Target, a PIN domain-containing protein from Sphingomonadaceae: MKAVDTNILARFILADDEHQSAMASEILGAPVWVSLTVWLELGWVLSKRAALGRAMVADAIETLLQLGTIHTADRDGLSWAVTRYREGADWADMIHLVSARSVADGFVTFDRGIAIHAGQSPVPVETLI

Starting design, an 88-residue minibinder: DFFEEAKEFLEKYGLPDEDMKKIIEVAKEALEEIEEELKIDVFELPEEVVEFQAASIGVISQARKGKLDIEAFKKHFKRLMKRFLKSQ

Predicted complex (target, then binder):
């Protein structure tokens, strides 16, 4: 199984370069590994570089997660993160919470927004004053 | 119905009716070509809508910029759907 970078996913979902999109589609025809850091970067690439709206970024990521060939560490955590993102959460913040789930008892931050937007967070969120 | 779900997905993004009709028409053409090429009947599966959604993100993005590339969409959708159907 191969790991893929952010641009493989971006070319695939955006189909904005015929040659590279075709190659990306061929790669994603077999099982691939997508790390949490790639998911994090993809949200930024789709929202900022491709200028997709929040709803379309969420749809793109959710669609990729439903593809049978994409393997990742925490699919349920990523689905939760997409739901929070649709509701206004920051994508990177939600990925941080997902990544903490398997290794930490809580997530500590100065940012009140993280706890507010996380809803049912995969880890307890502690906001410091 | 696949085409009703596909149409609902496109409507979320406020495309002109003409652009949505072209995308749906080309998706129908692509599926007919796939049925002929693979000698299969395409059934309405939930996963077929996912393949359409994946293929359409790019064409929607380009259409919002005034650059509807229907031929690129057809190639991309056909490639995705063939891969999906062969894995069934």
């Amino acid at each position: 199984m191969k790991a893929v970078d952010t641009n493989i996913l971006a070319r695939f979902i955006l189909a904005d370069d015929e040659h590279q999109s075709a190659m990306a589609s061929e790669i994603l025809g077999a099982p691939v590994w997508v790390s949490l850091t790639v998911w994090l970067e993809l949200g930024w690439v789709l929202s900022k570089r491709a200028a997709l709206g929040r709803a379309m970024v969420a749809d793109a990521i959710e669609t990729l997660l439903q593809l049978g060939t994409i393997h990742t560490a925490d699919r349920d955590g990523l689905s939760w993160a997409v739901t929070r993102y649709r509701e206004g959460a920051d994508w990177a913040d939600m990925i941080h919470l997902v990544s903490a789930r398997s290794v930490a008892d809580g997530f500590v931050t100065f940012d009140r927004g993280i706890a507010i937007h996380a809803g049912q967070s995969p880890v307890p969120v502690e906001t410091l004053i | 119905d696949f085409f009703e779900e596909a149409k609902e997905f496109l409507e979320k993004y406020g495309l002109p009716d003409e652009d949505m009709k072209k995308i749906i028409e080309v998706a129908k053409e692509a599926l007919e070509e796939i049925e002929e090429e693979l000698k299969i009947d395409v059934f309405e599966l939930p996963e077929e809508v996912v393949e359409f959604q994946a293929a359409s993100i790019g064409v929607i993005s380009q259409a919002r910029k005034g650059k509807l590339d229907i031929e690129a969409f057809k190639k991309h959708f056909k490639r995705l759907m063939k891969r999906f159907l062969k894995s069934q």

The site is mostly helical. Binder helix 1 meets target Met56 and Asp59, helix 3 reaches target Ile13, Met56, Ala60 and Gln66, and helix 4 runs from target Phe12 past Glu18 to Gly29. Every structure and binding outcome here is computed, not measured. Each variant makes replacements in the incumbent, the best binder so far.

The first variant changes Tyr13 to Ala, Lys65 to Tyr and Arg79 to Tyr, and is predicted to perform far worse than the starting design. It yields no reliable model of the complex. Alanine cannot reproduce Tyr13's hydrogen bond to target Asp59 and offers little to target Met56, a plausible cause, though the other replacements may contribute.

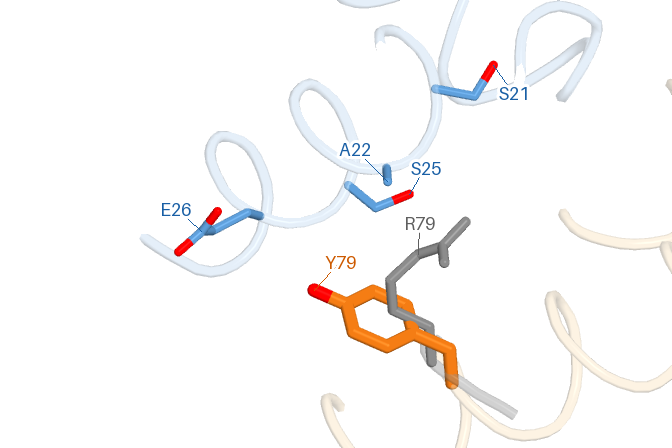
Arg79 to Tyr near target Ala22, Ser25 and Glu26, with the old side chain gray, the new one orange and target residues blue. Each close-up shows one of several predicted models, with close polar atoms joined by dashes; the text counts only contacts that most of the models share.

With Lys12 to Arg, Val50 to Ile and Gln53 to Lys, predicted affinity comes out ahead, and all three are kept. Arg12 retains the salt bridge to target Asp59, and Ile50 still rests on target Gln66. These largely unchanged contacts do not explain the gain.

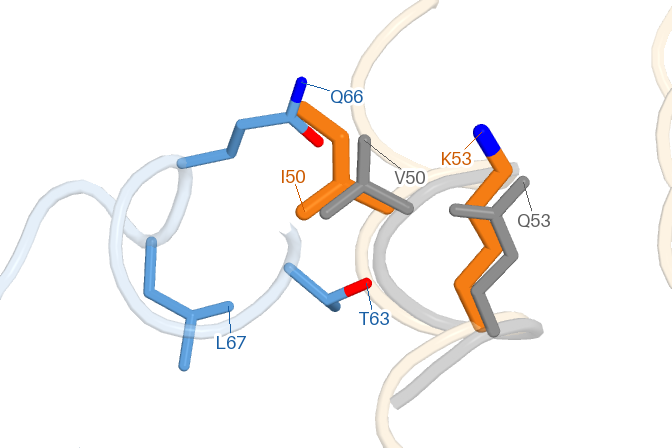
Val50 to Ile and Gln53 to Lys beside target Thr63, Gln66 and Leu67.

The computed consequence of Ala54 to Leu, Ile57 to Trp and Arg83 to Gln is greatly weakened binding. Leu54 and Trp57 reach more of the target, but binder Phe9 and Ile50 lose contacts, suggesting that the added bulk pries the surfaces apart. Gln83 also gives up a salt bridge to target Glu26.

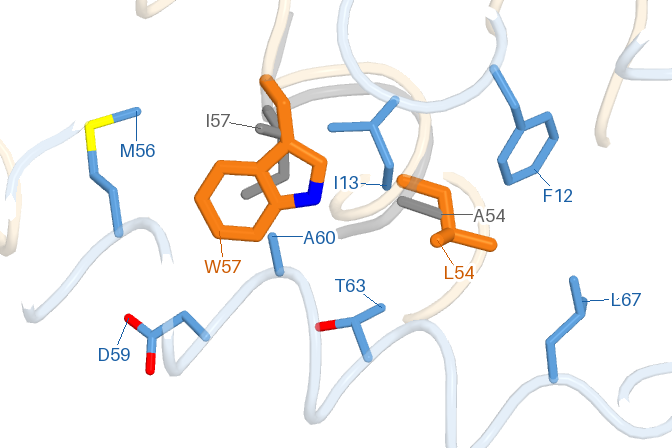
Ile57 to Trp and Ala54 to Leu among target Phe12, Ile13, Met56 and Thr63.

After Arg12 to Lys, Glu51 to Leu and Arg79 to Asn, the modelled grip is about the same, and the incumbent stays. Lysine still pairs with target Asp59, while position 51 only grazes target Leu67. Asn79 lets go of target Ala22 and Ser25 at no evident cost.

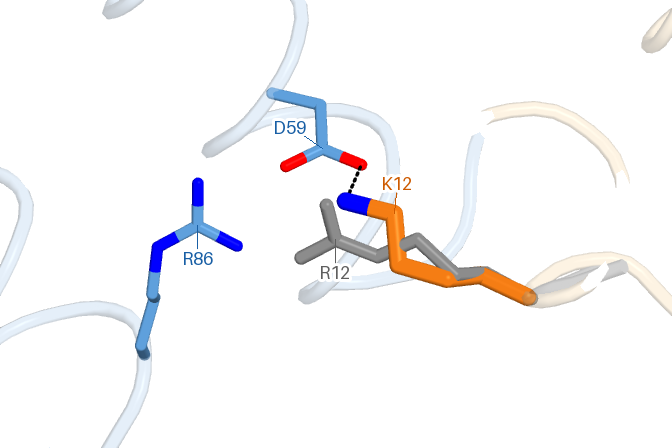
Arg12 to Lys beside target Asp59 and Arg86.

Arg79 to Gln alone is judged roughly equivalent in predicted binding and is not kept. Glutamine still lies against target Ala22 and Ser25, with its hydrogen bond going to the Ala22 backbone instead of Ser25. The charge appears dispensable.

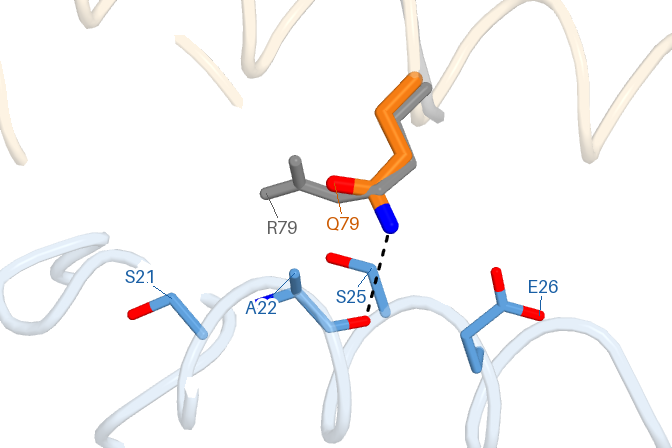
Arg79 to Gln beside target Ala22 and Ser25.

The variant with Tyr13 to Phe and Ile50 to Lys is predicted to perform far worse than the incumbent. Phenylalanine keeps the ring but lacks the hydroxyl that bonds to target Asp59, and binder Ile57 slips off target Met56. Lys50 still meets target Gln66 but puts a charge in place of a hydrophobic group. Either replacement could be responsible.

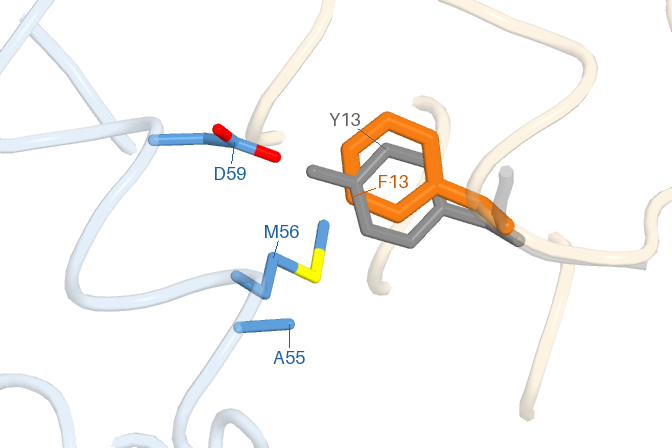
Tyr13 to Phe beside target Met56 and Asp59.

With Leu80 to Ile alone, computed affinity comes out ahead, making this the incumbent. Both isomers touch target Phe12, and binder Arg64 gains contact with target Met56. Branching nearer the backbone may fit the aromatic ring better.

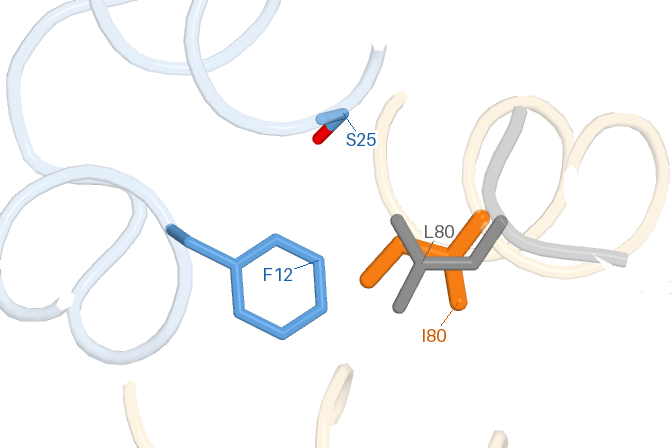
Leu80 to Ile beside target Phe12 and Ser25.

Combining Phe9 to Tyr, Ile50 to Val, Ala54 to Ser and Arg79 to Ile sharply weakens predicted binding. Yet new hydrogen bonds form, from Tyr9 to target Asp59 and from Ser54 to target Thr63. They may not repay the cost of taking hydroxyls out of water, but no single cause is isolated.

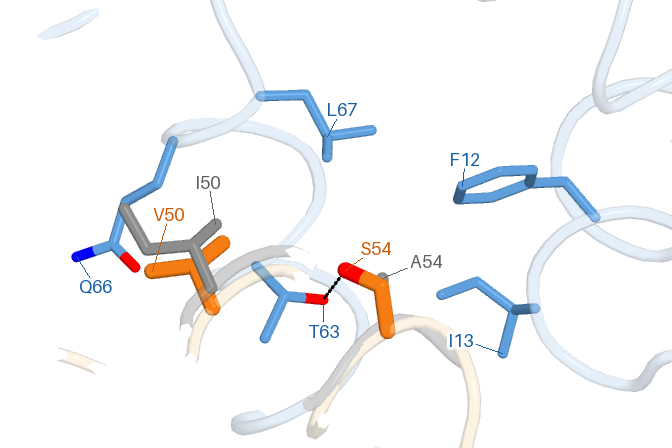
Ile50 to Val and Ala54 to Ser near target Phe12, Thr63 and Gln66.

With Glu47 to Gln and Lys75 to Arg, the modelled grip tightens, and both carry forward. Gln47 makes no lasting contact, and Arg75 keeps the salt bridge to target Glu18. Binder Arg79 now joins that bridge, while binder Arg83 and Phe84 reach target Gly29, so helix 4 may be better seated.

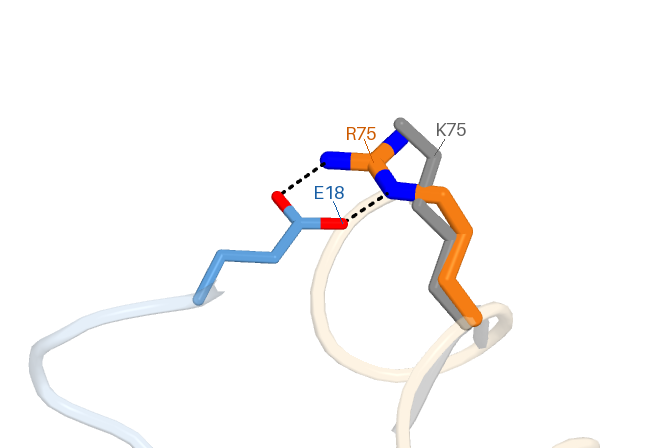
Lys75 to Arg beside target Glu18.

A variant carrying Met20 to Lys, Arg75 to Lys, Arg79 to Asn and Phe84 to Ile is judged far worse in predicted binding. Phe84 nestles among target Phe12, Leu28, Gly29, Leu67 and Thr69, whereas isoleucine holds none of them. That loss is a likely cause, although Asn79 also drops a bridge to target Glu18, and Lys20 might disturb the binder's fold.

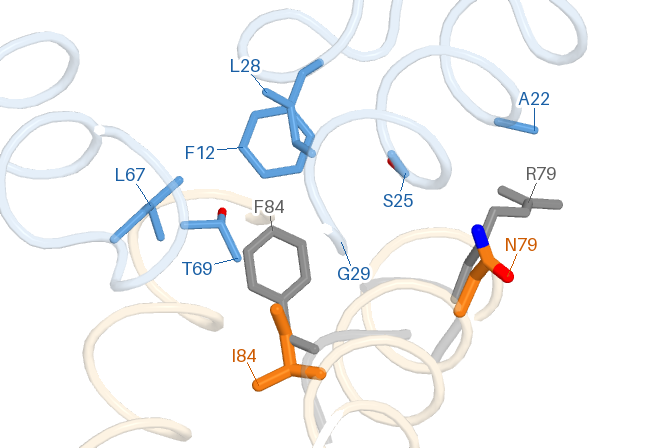
Phe84 to Ile and Arg79 to Asn with target Phe12, Ala22, Leu28 and Leu67.

The variant with Gln47 to Ser, Gly58 to Asn, Ser61 to Asp and Arg75 to Tyr is expected to perform worse than the incumbent. It loses Gly58's backbone hydrogen bond to target Ile13 and Arg75's salt bridge to target Glu18. Added contact with target Leu14, Leu52 and Met56 sets polar groups against hydrophobic ones, probably a poor trade.

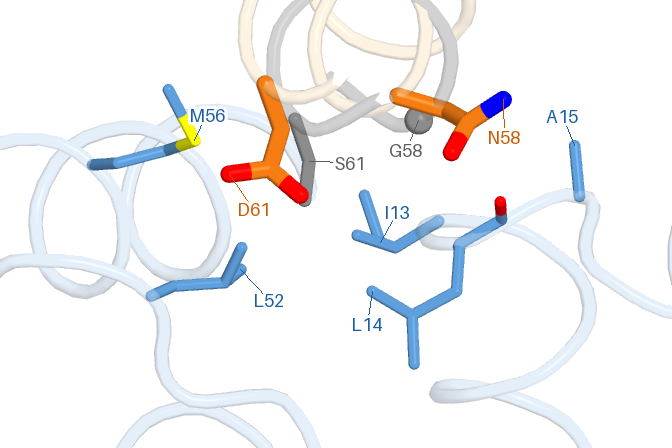
Gly58 to Asn and Ser61 to Asp near target Ile13, Leu14, Leu52 and Met56.

For Ile50 to Arg alone, predicted affinity comes out behind. Both side chains lie against target Gln66 and Leu67, so the difference probably reflects chemistry, with a compact hydrophobic group suiting the leucine better than a long, charged one.

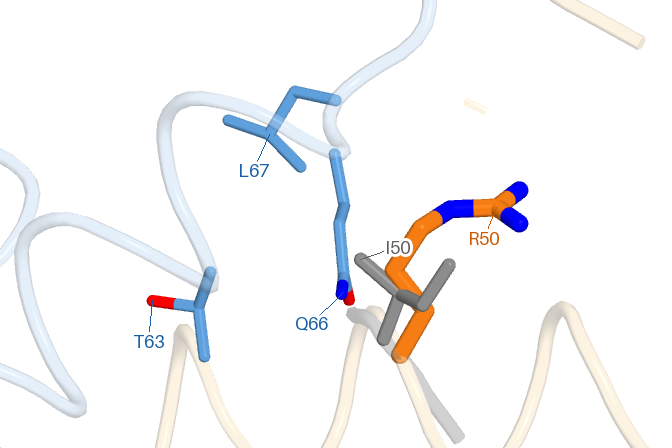
Ile50 to Arg beside target Thr63, Gln66 and Leu67.

The computed consequence of Ile50 to Met, Ala54 to Val and Ser87 to Pro is weakened binding. Met50 keeps the same partners and Val54 adds target Thr63, but binder Arg83 loses its salt bridge to target Glu26. Crowding at position 54 or distortion of helix 4 by proline could account for this.

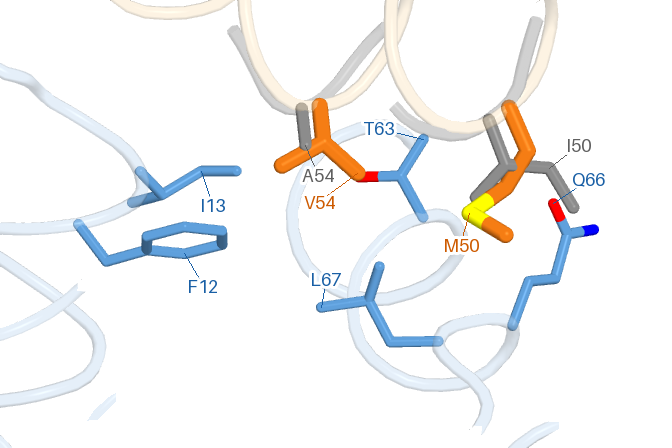
Ala54 to Val and Ile50 to Met near target Phe12, Thr63 and Leu67.

With Arg79 to Ser, the modelled grip neither tightens nor loosens appreciably, and the incumbent stands. Serine gives up the bridge to target Glu18 and only brushes target Ser25, which binder Arg83 now contacts. Position 79 seems to contribute less than its contacts suggest.

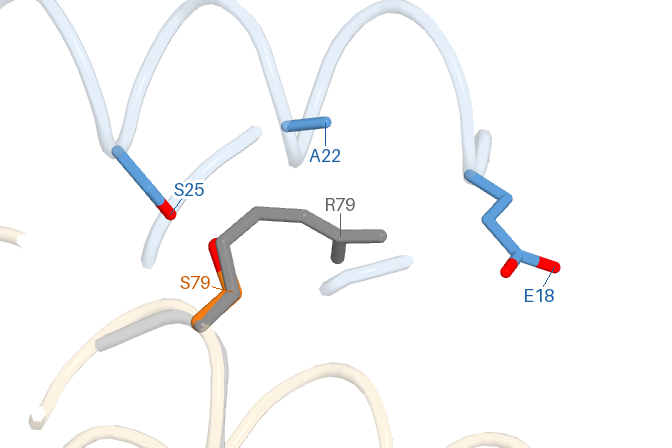
Arg79 to Ser near target Glu18, Ala22 and Ser25.

A variant with Phe9 to Tyr, Tyr13 to His, Ser61 to Leu and Arg79 to His is judged far worse in computed binding. His13 still hydrogen-bonds to target Asp59 but no longer lies against it, and His79 turns to target Glu26. Binder Phe84 comes away from target Phe12 and Leu28, which may matter, though the replacement responsible is unclear.

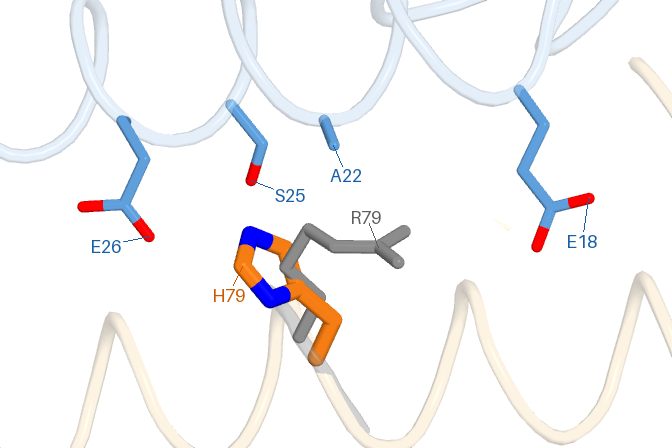
Arg79 to His near target Glu18, Ala22, Ser25 and Glu26.

The variant with Asp1 to Ser, Lys28 to Arg, Glu35 to Ser and Ala72 to Lys is predicted to perform better than the incumbent, and all four are kept. Of these, only Lys72 makes a steady contact, a hydrogen bond to the backbone of target Ala15. Binder Ser87 also gains one to the backbone of target Gly29. These bonds may help, as may the more positive overall charge.

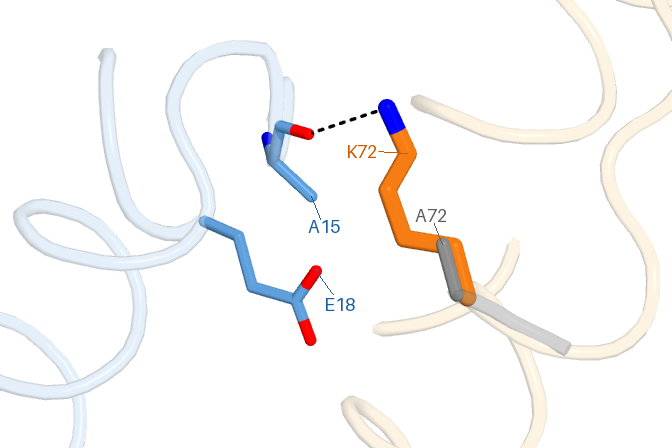
Ala72 to Lys beside target Ala15 and Glu18.

This variant is the best overall, with predicted binding far better than the start: SFFEEAKEFLERYGLPDEDMKKIIEVAREALEEISEELKIDVFELPQEVIEFKAASIGVISQARKGKLDIEKFKRHFKRIMKRFLKSQ

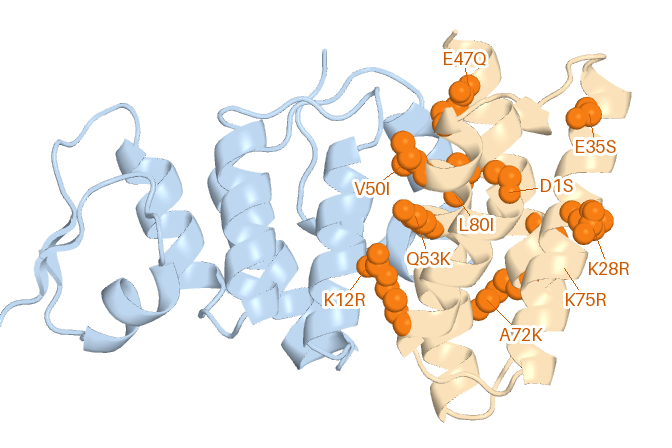
The final complex, with the target pale blue, the binder pale orange and side chains that differ from the start as orange spheres.

The predictions favor a binder with a closely fitted hydrophobic center: Ala54, Ile80 and the Phe84 ring around target Phe12, Ile57 against target Ile13, Met56 and Ala60, and Ile50 beside target Gln66 and Leu67. Single replacements support isoleucine over leucine at 80 and over arginine at 50. The other preferences are inferred from contacts and grouped replacements.

Around that center, the favored designs offer target Asp59 the Tyr13 hydroxyl and a basic residue at 12, and meet target Glu18 and Glu26 with Arg75 and Arg83. Binder Gly58, Lys72, His76 and Ser87 hydrogen-bond to the target backbone, while position 79 tolerates glutamine or serine. The predictions argue against extra bulk at binder positions 54 and 57, a positive charge at 50, polar replacements at 54, 58 and 61, and giving up Tyr13 or Phe84.